# Substitutions in a nanobody designed against a bacterial DUF2283 protein

The target is a bacterial DUF2283 domain-containing protein.

Target sequence: METIRATIEWTPEIDRFVLWNDDLAGRAFVPEPFGDVTDNLLLELDEHEQETGRIVGVELAILEFDRWDDLPKLDLLWQLPGQEPLPLDELLRREQRRLRQQVARAASPA

Starting nanobody, numbered sequentially rather than by an antibody scheme: QVQLQESGGGLVQPGGSLRLSCAASGTIIRTNSMGWYRQAPGKERELVASIIASGYTFYAESVEGRFTISRDNVKNTLYLQMNSLKPEDTAMYYCRDFRHDSWGQGTQVTVSS

In silico complex, binder last:
């Protein structure tokens, strides 16, 4: 199972969470939908606009974060800076837990 | 460095049309979430249209059906087609690259009879 370097692009203003494969930074891609309306795998293209089979990123709607559990299985470990490599589903479940905690704290300000 | 330069603003009569352009350098906008904001005098800057990395588009309710965001990957340019313009659309319009949190300088749109 391949380990890739990853970063999170968190853009709540436009309801976007993107997990980027930084080993493929700047590569051209096409979206492949999964799950709900705006959830996409971002599939790498080569210089001839042909799919290579590699994943540039995963794009998700933040407002639908409770549905991030229905994910495609990928044979990759995603490593965020300073953290252990994780499969996509485990990484996203951890991010869901963080989001649920943030929502709970916002409803109960100290 | 990412640079964004808007153009295409001007004075137009109500009901008219304009197309704004945002030429990008230092980034390839095909892969970036991008947006158009506007700011009228005395008001807060507001998001009016966005396009996400996958190509889906979103619009503020006040412009839905009248404005269209698009991009040209060959020219590396973001567009805002504005139709059926109203006086309340008068504002400074700004292009934003969300991936790099970069802004253009703005282009003025004035809708006046």
């Amino acid at each position: 199972m391949e380990t890739i370097r990853a970063t999170i692009e968190w853009t709540p203003e436009i309801d976007r969470f993107v997990l980027w494969n930084d080993d493929l930074a700047g590569r051209a891609f096409v979206p492949e939908p999964f799950g709900d309306v705006t959830d996409n795998l971002l599939l790498e293209l080569d210089e001839h606009e042909q799919e290579t089979g590699r994943i540039v990123g995963v794009e998700l709607a933040i407002l639908e974060f409770d549905r991030w559990d229905d994910l495609p299985k990928l044979d990759l470990l995603w490593q965020l800076p300073g953290q252990e490599p994780l499969p996509l589903d485990e990484l996203l479940r951890r991010e869901q837990r963080r989001l649920r905690q943030q929502v709970a704290r916002a409803a109960s300000p100290a | 460095q990412v640079q964004l330069q808007e153009s295409g603003g001007g004075l137009v009569q109500p009901g008219g049309s304009l197309r704004l352009s945002c030429a990008a350098s230092g980034t390839i906008i095909r892969t970036n979430s991008m947006g158009w904001y506007r700011q009228a005098p005395g008001k807060e800057r507001e998001l009016v249209a966005s396009i996400i990395a996958s190509g889906y588009t979103f619009y503020a309710e006040s412009v839905e059906g009248r404005f269209t965001i698009s991009r040209d990957n060959v020219k590396n340019t973001l567009y805002l087609q504005m139709n059926s313009l109203k006086p309340e659309d008068t504002a400074m319009y700004y292009c934003r690259d969300f991936r790099h949190d970069s802004w253009g300088q703005g282009t003025q749109v004035t809708v006046s009879s």

All structures and effects described here come from a structural model, so they are plausible predictions that no experiment has checked.

Step 1. F98G+R99M, in the nanobody's CDR3 loop, scores far below the starting design, which is the first baseline. Phe98 originally packs against target Thr11 and Ile14, and Arg99 against target Glu9 and Trp20. With the ring and the positive charge both gone, the model cannot place the nanobody reliably. Either loss could be responsible, and neither substitution is kept.

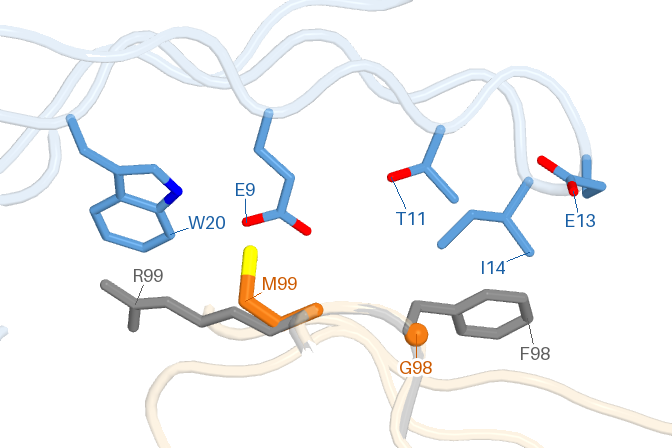
F98G+R99M is laid onto the earlier pose near target Thr11, Ile14, Glu9 and Trp20, with old side chains gray, new ones orange and target residues blue. In every panel, a dashed line is a polar contact in that particular model; some don't hold up in repeat predictions, and the text doesn't count them.

Step 2. I52S+S54A, in CDR2, is predicted to bind better. Ile52 lies against target Arg16, Thr38 and Glu59, whereas the smaller, polar Ser52 keeps the Arg16 contact and hydrogen-bonds to Glu59. Ala54 gives up serine's side-chain hydrogen bonds to target Asn40 and Glu59 and its contact with Pro31, but still touches Asn40 and bonds to Glu59 through its backbone. Nanobody Ser50 also settles against target Ile14. The pair becomes the baseline, with the credit undivided.

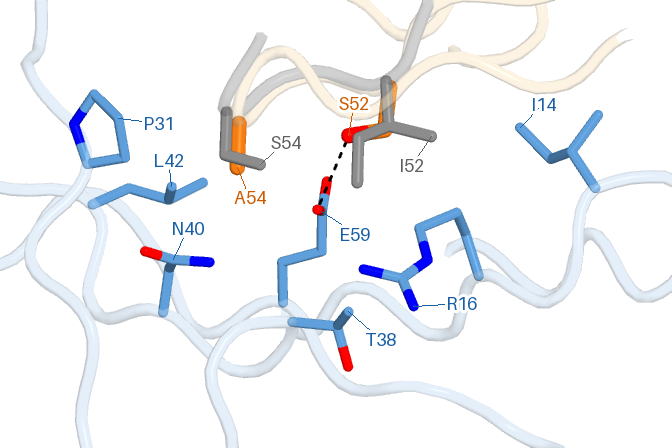
I52S+S54A is shown with target Arg16, Thr38, Asn40 and Glu59.

Step 3. A53L, also in CDR2, is expected to hurt. Ala53 touches target Trp20 and makes a backbone hydrogen bond to Glu59. Leucine keeps both and reaches further to Val18, Phe29 and Leu42, but the neighboring nanobody Ala54 loses its backbone bond to Glu59. Accommodating leucine may displace the loop enough to outweigh the extra hydrophobic contact. Alanine stays.

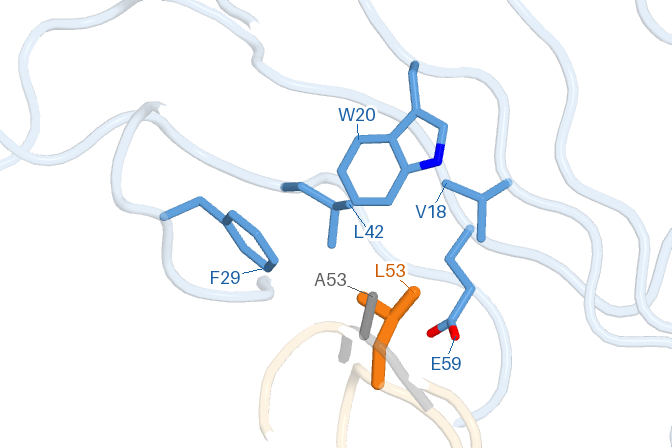
A53L is shown among target Val18, Trp20, Phe29, Leu42 and Glu59.

Step 4. With A53I, predicted affinity increases. Isoleucine adds target Phe29 to alanine's contact with Trp20, and the backbone bonds from positions 53 and 54 to Glu59 both survive. Nanobody Ser50 slips off target Ile14 and Arg99 off Trp20, apparently at an acceptable cost. Isoleucine is the same size as leucine but branches nearer the backbone, so shape probably explains their different effects. Ile53 joins the baseline.

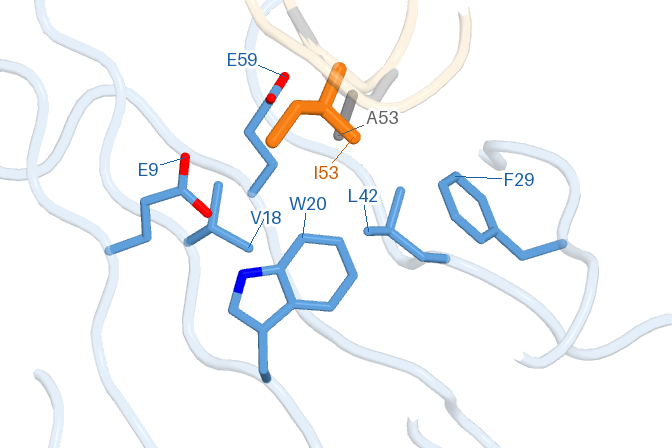
A53I is shown beside target Trp20, Phe29 and Glu59.

Step 5. The predicted effect of I53A+Y56R, both in CDR2, is strongly negative. Ala53 touches target Trp20 and Phe29 but lacks the backbone bond to Glu59, and Arg56 retains only Thr38 of tyrosine's contacts with target Val37 and Thr38. The nanobody shifts, making some new contacts while its Arg96 loses a salt bridge to target Glu13 and its Phe98 leaves Ile14. Undoing step 4 probably contributes, and arginine may add to the damage. The baseline is unchanged.

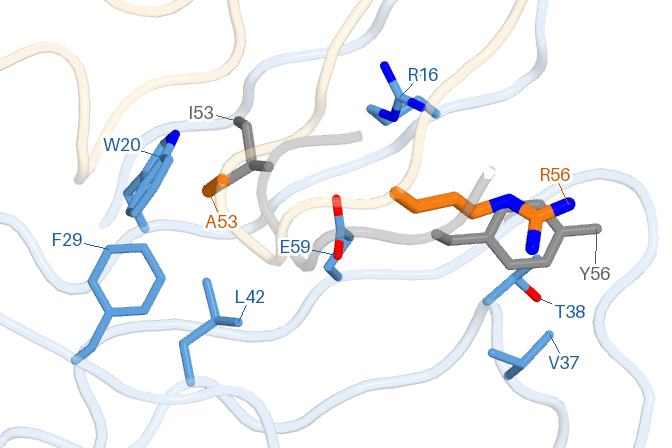
I53A+Y56R is shown with target Trp20, Phe29, Val37, Thr38 and Glu59.

Step 6. S50K, in CDR2, is predicted to bind much worse. Ser50 only grazes target Ile14, and the lysine variant has no dependable binding orientation. A long, charged side chain may lack room here, and could also be repelled by nearby target Arg16. Serine is retained.

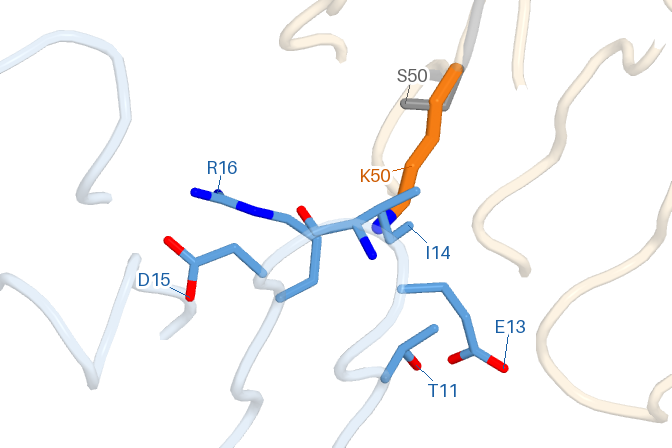
S50K is superimposed on the earlier pose near target Ile14 and Arg16.

Step 7. S50F scores far below the baseline. Unlike serine, the ring packs against both target Ile14 and Arg16, and new contacts appear elsewhere, including a hydrogen bond from nanobody Tyr37 to target Glu13. Nanobody Ser52, however, loses its contact with Arg16. The contacts alone do not explain so large a drop, though this step and the previous one suggest that position 50 needs a small residue. Ser50 stays.

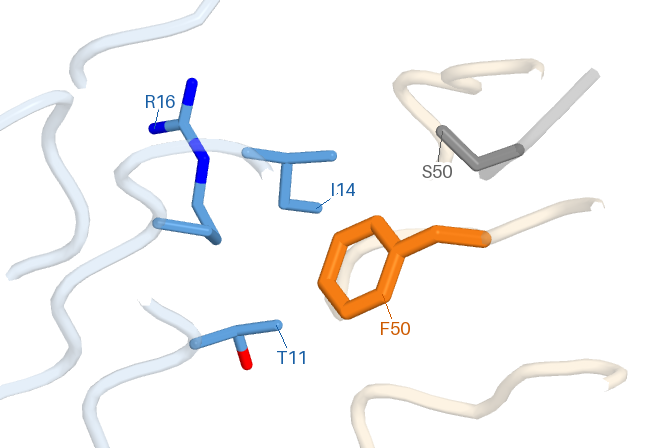
S50F is shown next to target Thr11, Ile14 and Arg16.

Step 8. Y56R+F98S is expected to hurt badly. It replaces two aromatic residues with polar ones: Tyr56, which rests on target Val37 and Thr38, and Phe98, which rests on target Thr11 and Ile14. No reliable complex emerges. Losing flat packing surfaces in both CDR2 and CDR3 is a plausible cause, but their shares cannot be separated. Both rings remain in the baseline.

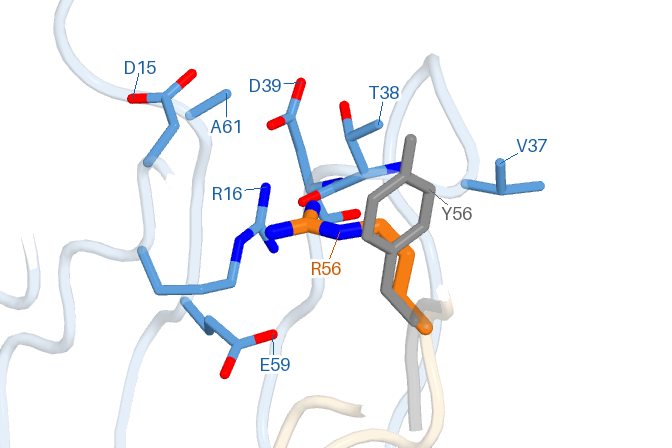
Y56R is laid onto the earlier pose near target Arg16, Val37 and Thr38.

Step 9. Predicted affinity decreases with A54S, which restores the starting residue. Serine touches target Pro31 and hydrogen-bonds to Asn40 and Glu59, but alanine's backbone bond to Glu59 disappears, as does the bond from nanobody Ser52 to Glu59. The new hydroxyl may compete with a better arrangement around this carboxylate. This isolated comparison suggests that alanine contributed to the gain in step 2, and Ala54 is kept.

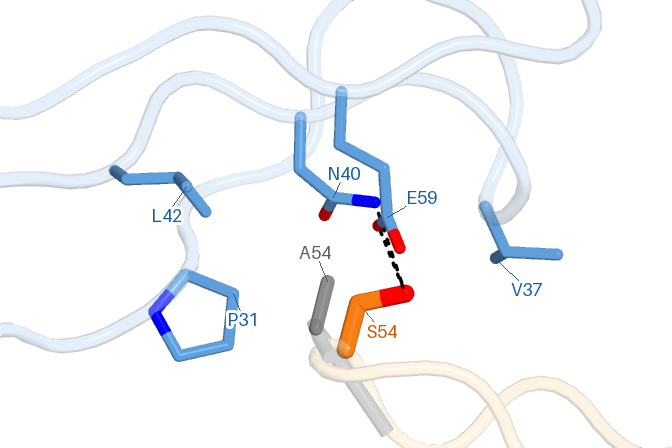
A54S is shown with target Pro31, Asn40 and Glu59.

Step 10. For R99N, the predicted effect is large and negative. In the current baseline, CDR3 residue Arg99 forms a salt bridge with target Glu9. Asparagine is shorter and neutral, and the model no longer settles on a position for the nanobody. Arginine's reach, its charge or both appear to matter, which is consistent with step 1. Arg99 stays.

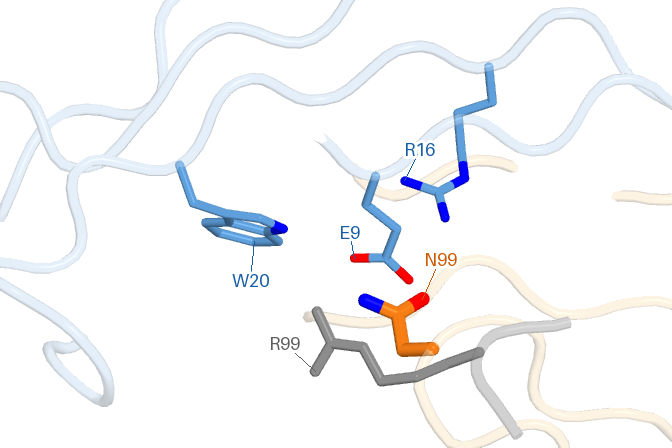
R99N is shown near target Glu9, Arg16 and Trp20.

Step 11. I53F is predicted to bind far worse. Ile53 fits against target Trp20 and Phe29 while its backbone bonds to Glu59, but phenylalanine yields no trustworthy arrangement. Although a ring might seem a natural partner for this aromatic patch, it is probably too bulky and rigid to fit with the backbone in place. Isoleucine remains.

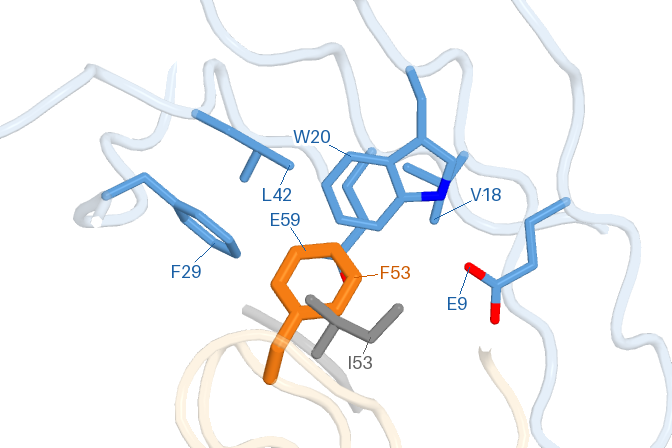
I53F is shown among target Val18, Trp20, Phe29 and Leu42.

Step 12. A54W+Y56Q scores far below the baseline. Ala54 sits close against target Asn40 and Glu59, and Tyr56 covers target Val37 and Thr38. After the substitutions, the nanobody's placement is uncertain. Tryptophan may crowd the space that holds a methyl group, glutamine may pack less well than tyrosine, or both. Neither is carried forward.

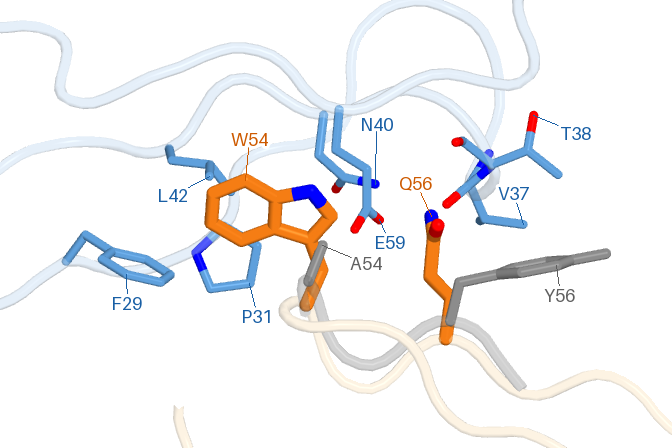
A54W+Y56Q is overlaid on the earlier pose near target Val37, Thr38, Asn40 and Glu59.

Step 13. With S52Y+F98V, predicted affinity decreases sharply. Tyrosine puts a large ring where Ser52 touches target Arg16 and hydrogen-bonds to Glu59, while valine shortens the side chain that reaches target Thr11 and Ile14. The model finds no convincing complex. Crowding in CDR2 and lost packing in CDR3 are both possible explanations, and the baseline stands.

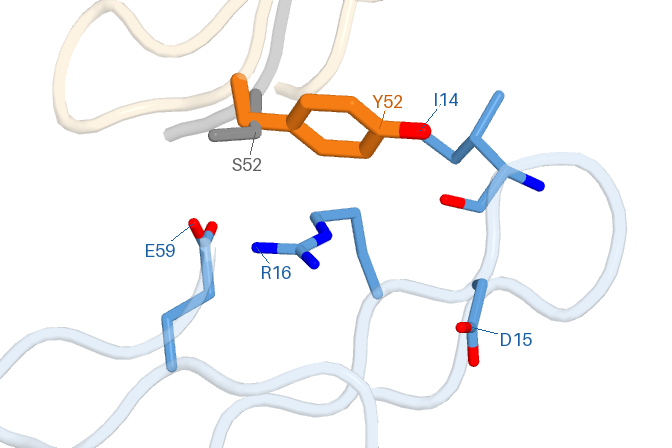
S52Y is laid onto the earlier pose near target Ile14, Arg16 and Glu59.

Step 14. T31H+A54G is expected to help. In CDR1, Thr31 scarcely reaches target Phe29, whereas histidine packs against Ala28 and Phe29 and hydrogen-bonds to the Phe29 backbone. Gly54 gives up the contact with target Asn40 but keeps its backbone bond to Glu59. Nanobody Leu47, in the framework, and Ser50 now meet target Ile14, and Ile53 reaches Leu42, although the Ser52 bond to Glu59 and the Arg99 salt bridge to Glu9 are lost. Histidine's reach and glycine's flexibility could each contribute, and both enter the baseline.

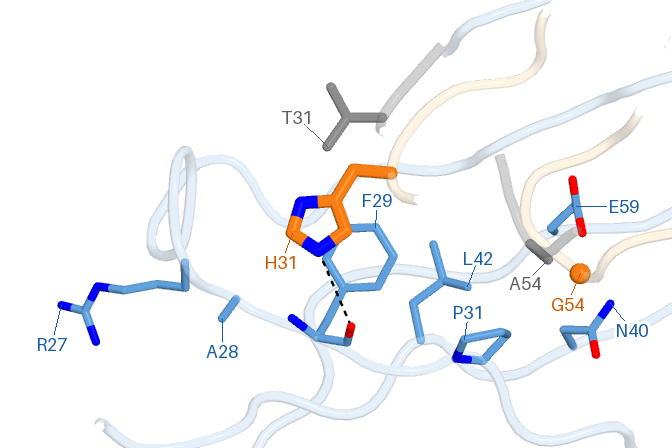
T31H+A54G is shown with target Ala28, Phe29, Asn40 and Glu59.

Step 15. S52I+F58K, both in CDR2, scores about level with the baseline. Ile52 adds target Thr38 and Glu59 to serine's contact with Arg16, and position 58 makes no lasting contact as either phenylalanine or lysine. Nanobody Ser33 and Ile53 gain contacts with target Arg16, while Leu47 leaves Ile14. The changes may offset one another, and position 52 seems able to hold either serine or isoleucine. The pair is not adopted.

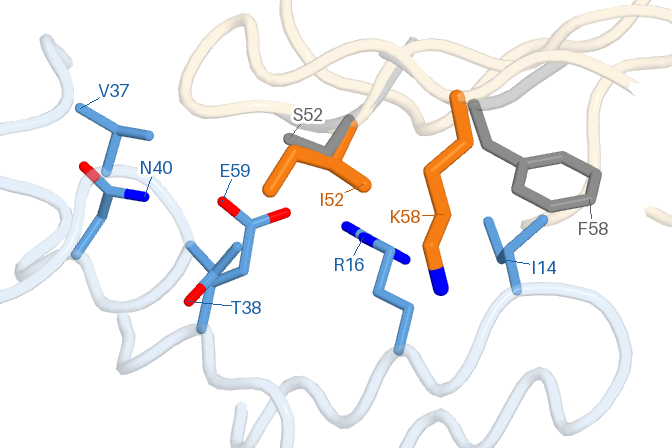
S52I+F58K is shown with target Ile14, Arg16, Thr38 and Glu59.

Step 16. R30W, in CDR1, leaves predicted affinity essentially unchanged. Neither arginine nor tryptophan touches the target consistently, which probably explains why so large a chemical change matters so little, even next to nanobody His31. Arg30 is retained.

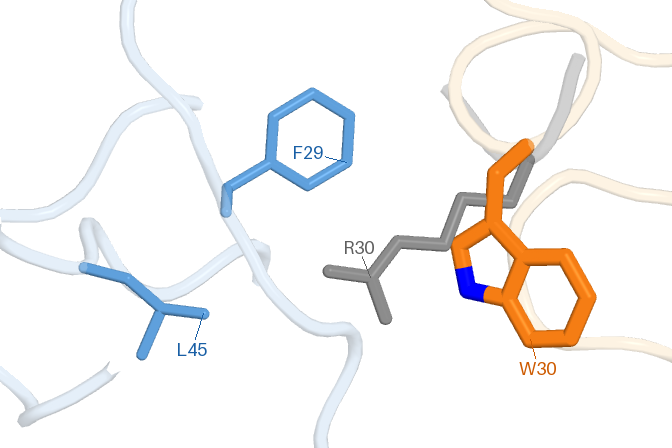
R30W is shown with target Phe29 and Leu45.

Step 17. The predicted effect of I53D is severely negative. Ile53 now packs against target Trp20, Phe29 and Leu42, and the aspartate variant cannot be positioned with confidence. A carboxylate here would face nonpolar side chains and lie near the like charge of target Glu59, so poor solvation and repulsion are likely causes. Ile53 stays.

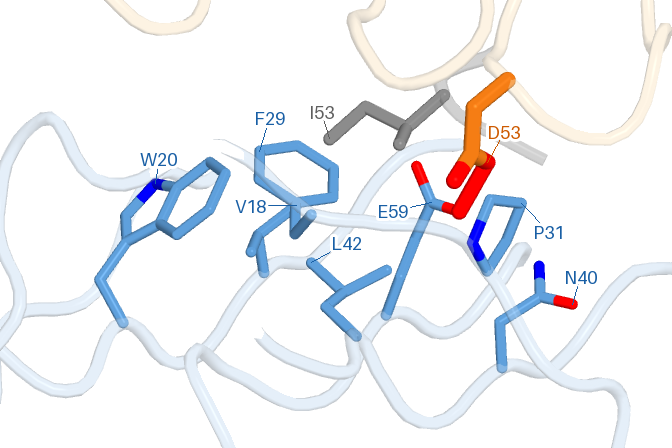
I53D is shown among target Trp20, Phe29, Leu42 and Glu59.

Step 18. I28N, in CDR1, is expected neither to help nor to hurt. The position has no persistent contact with the target before or after, so exchanging a hydrophobic side chain for a polar one presumably leaves the interface alone. The baseline keeps Ile28.

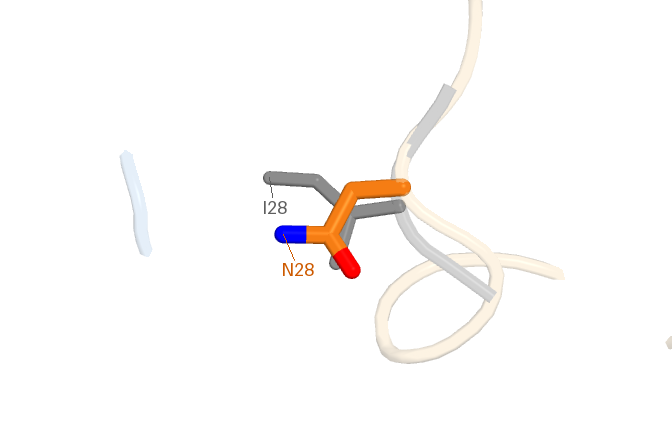
I28N is shown with no target residue close enough to be drawn.

The best design is the baseline reached in step 14, which carries T31H+I52S+A53I+S54G relative to the start. It is predicted to bind far better than the starting nanobody, and its interface is modelled with confidence.

Final sequence: QVQLQESGGGLVQPGGSLRLSCAASGTIIRHNSMGWYRQAPGKERELVASISIGGYTFYAESVEGRFTISRDNVKNTLYLQMNSLKPEDTAMYYCRDFRHDSWGQGTQVTVSS

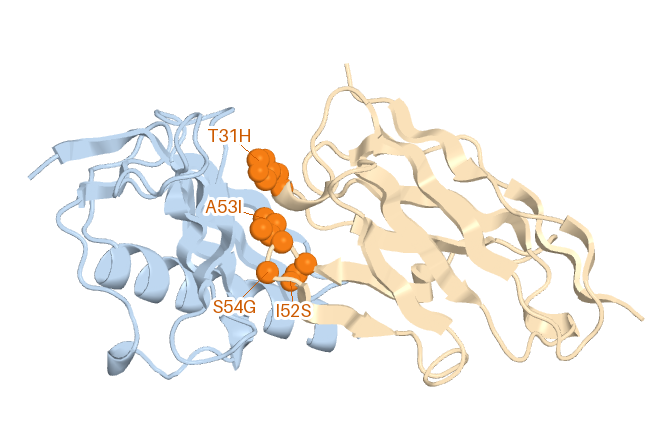
The final complex is shown with the target pale blue, the nanobody pale orange and the side chains that differ from the start as orange spheres.

Against this target, the predictions favor a closely fitted CDR2. Isoleucine is the best residue tried at nanobody position 53, where it meets the strand residues Trp20, Phe29 and Leu42 of the target. Alanine and leucine score lower, and phenylalanine and aspartate far lower. Position 54 favors alanine over serine, and glycine does well in combination with His31. The backbones at 53 and 54 bond to target Glu59 in every improved design, so these bonds appear worth preserving. Position 50, beside target Ile14, favors serine over bulky lysine or phenylalanine, while position 52, against target Arg16, seems to accept serine or isoleucine.

Around this core, the predictions favor His31 against target Ala28 and Phe29, though it is tested only together with Gly54. They support a long, positive Arg99 near target Glu9 and Trp20, even without a constant salt bridge. They also favor keeping the aromatic Tyr56 on target Thr38 and Phe98 on Thr11 and Ile14, although each is replaced only in pairs. Arg96, which forms a salt bridge with target Glu13, and Leu47, which touches Ile14, are never varied. Positions 28 and 30, and probably 58, offer more freedom. Adding bulk merely to gain contacts is best avoided, since Leu53 and Phe50 both touch more of the target yet are predicted to bind worse.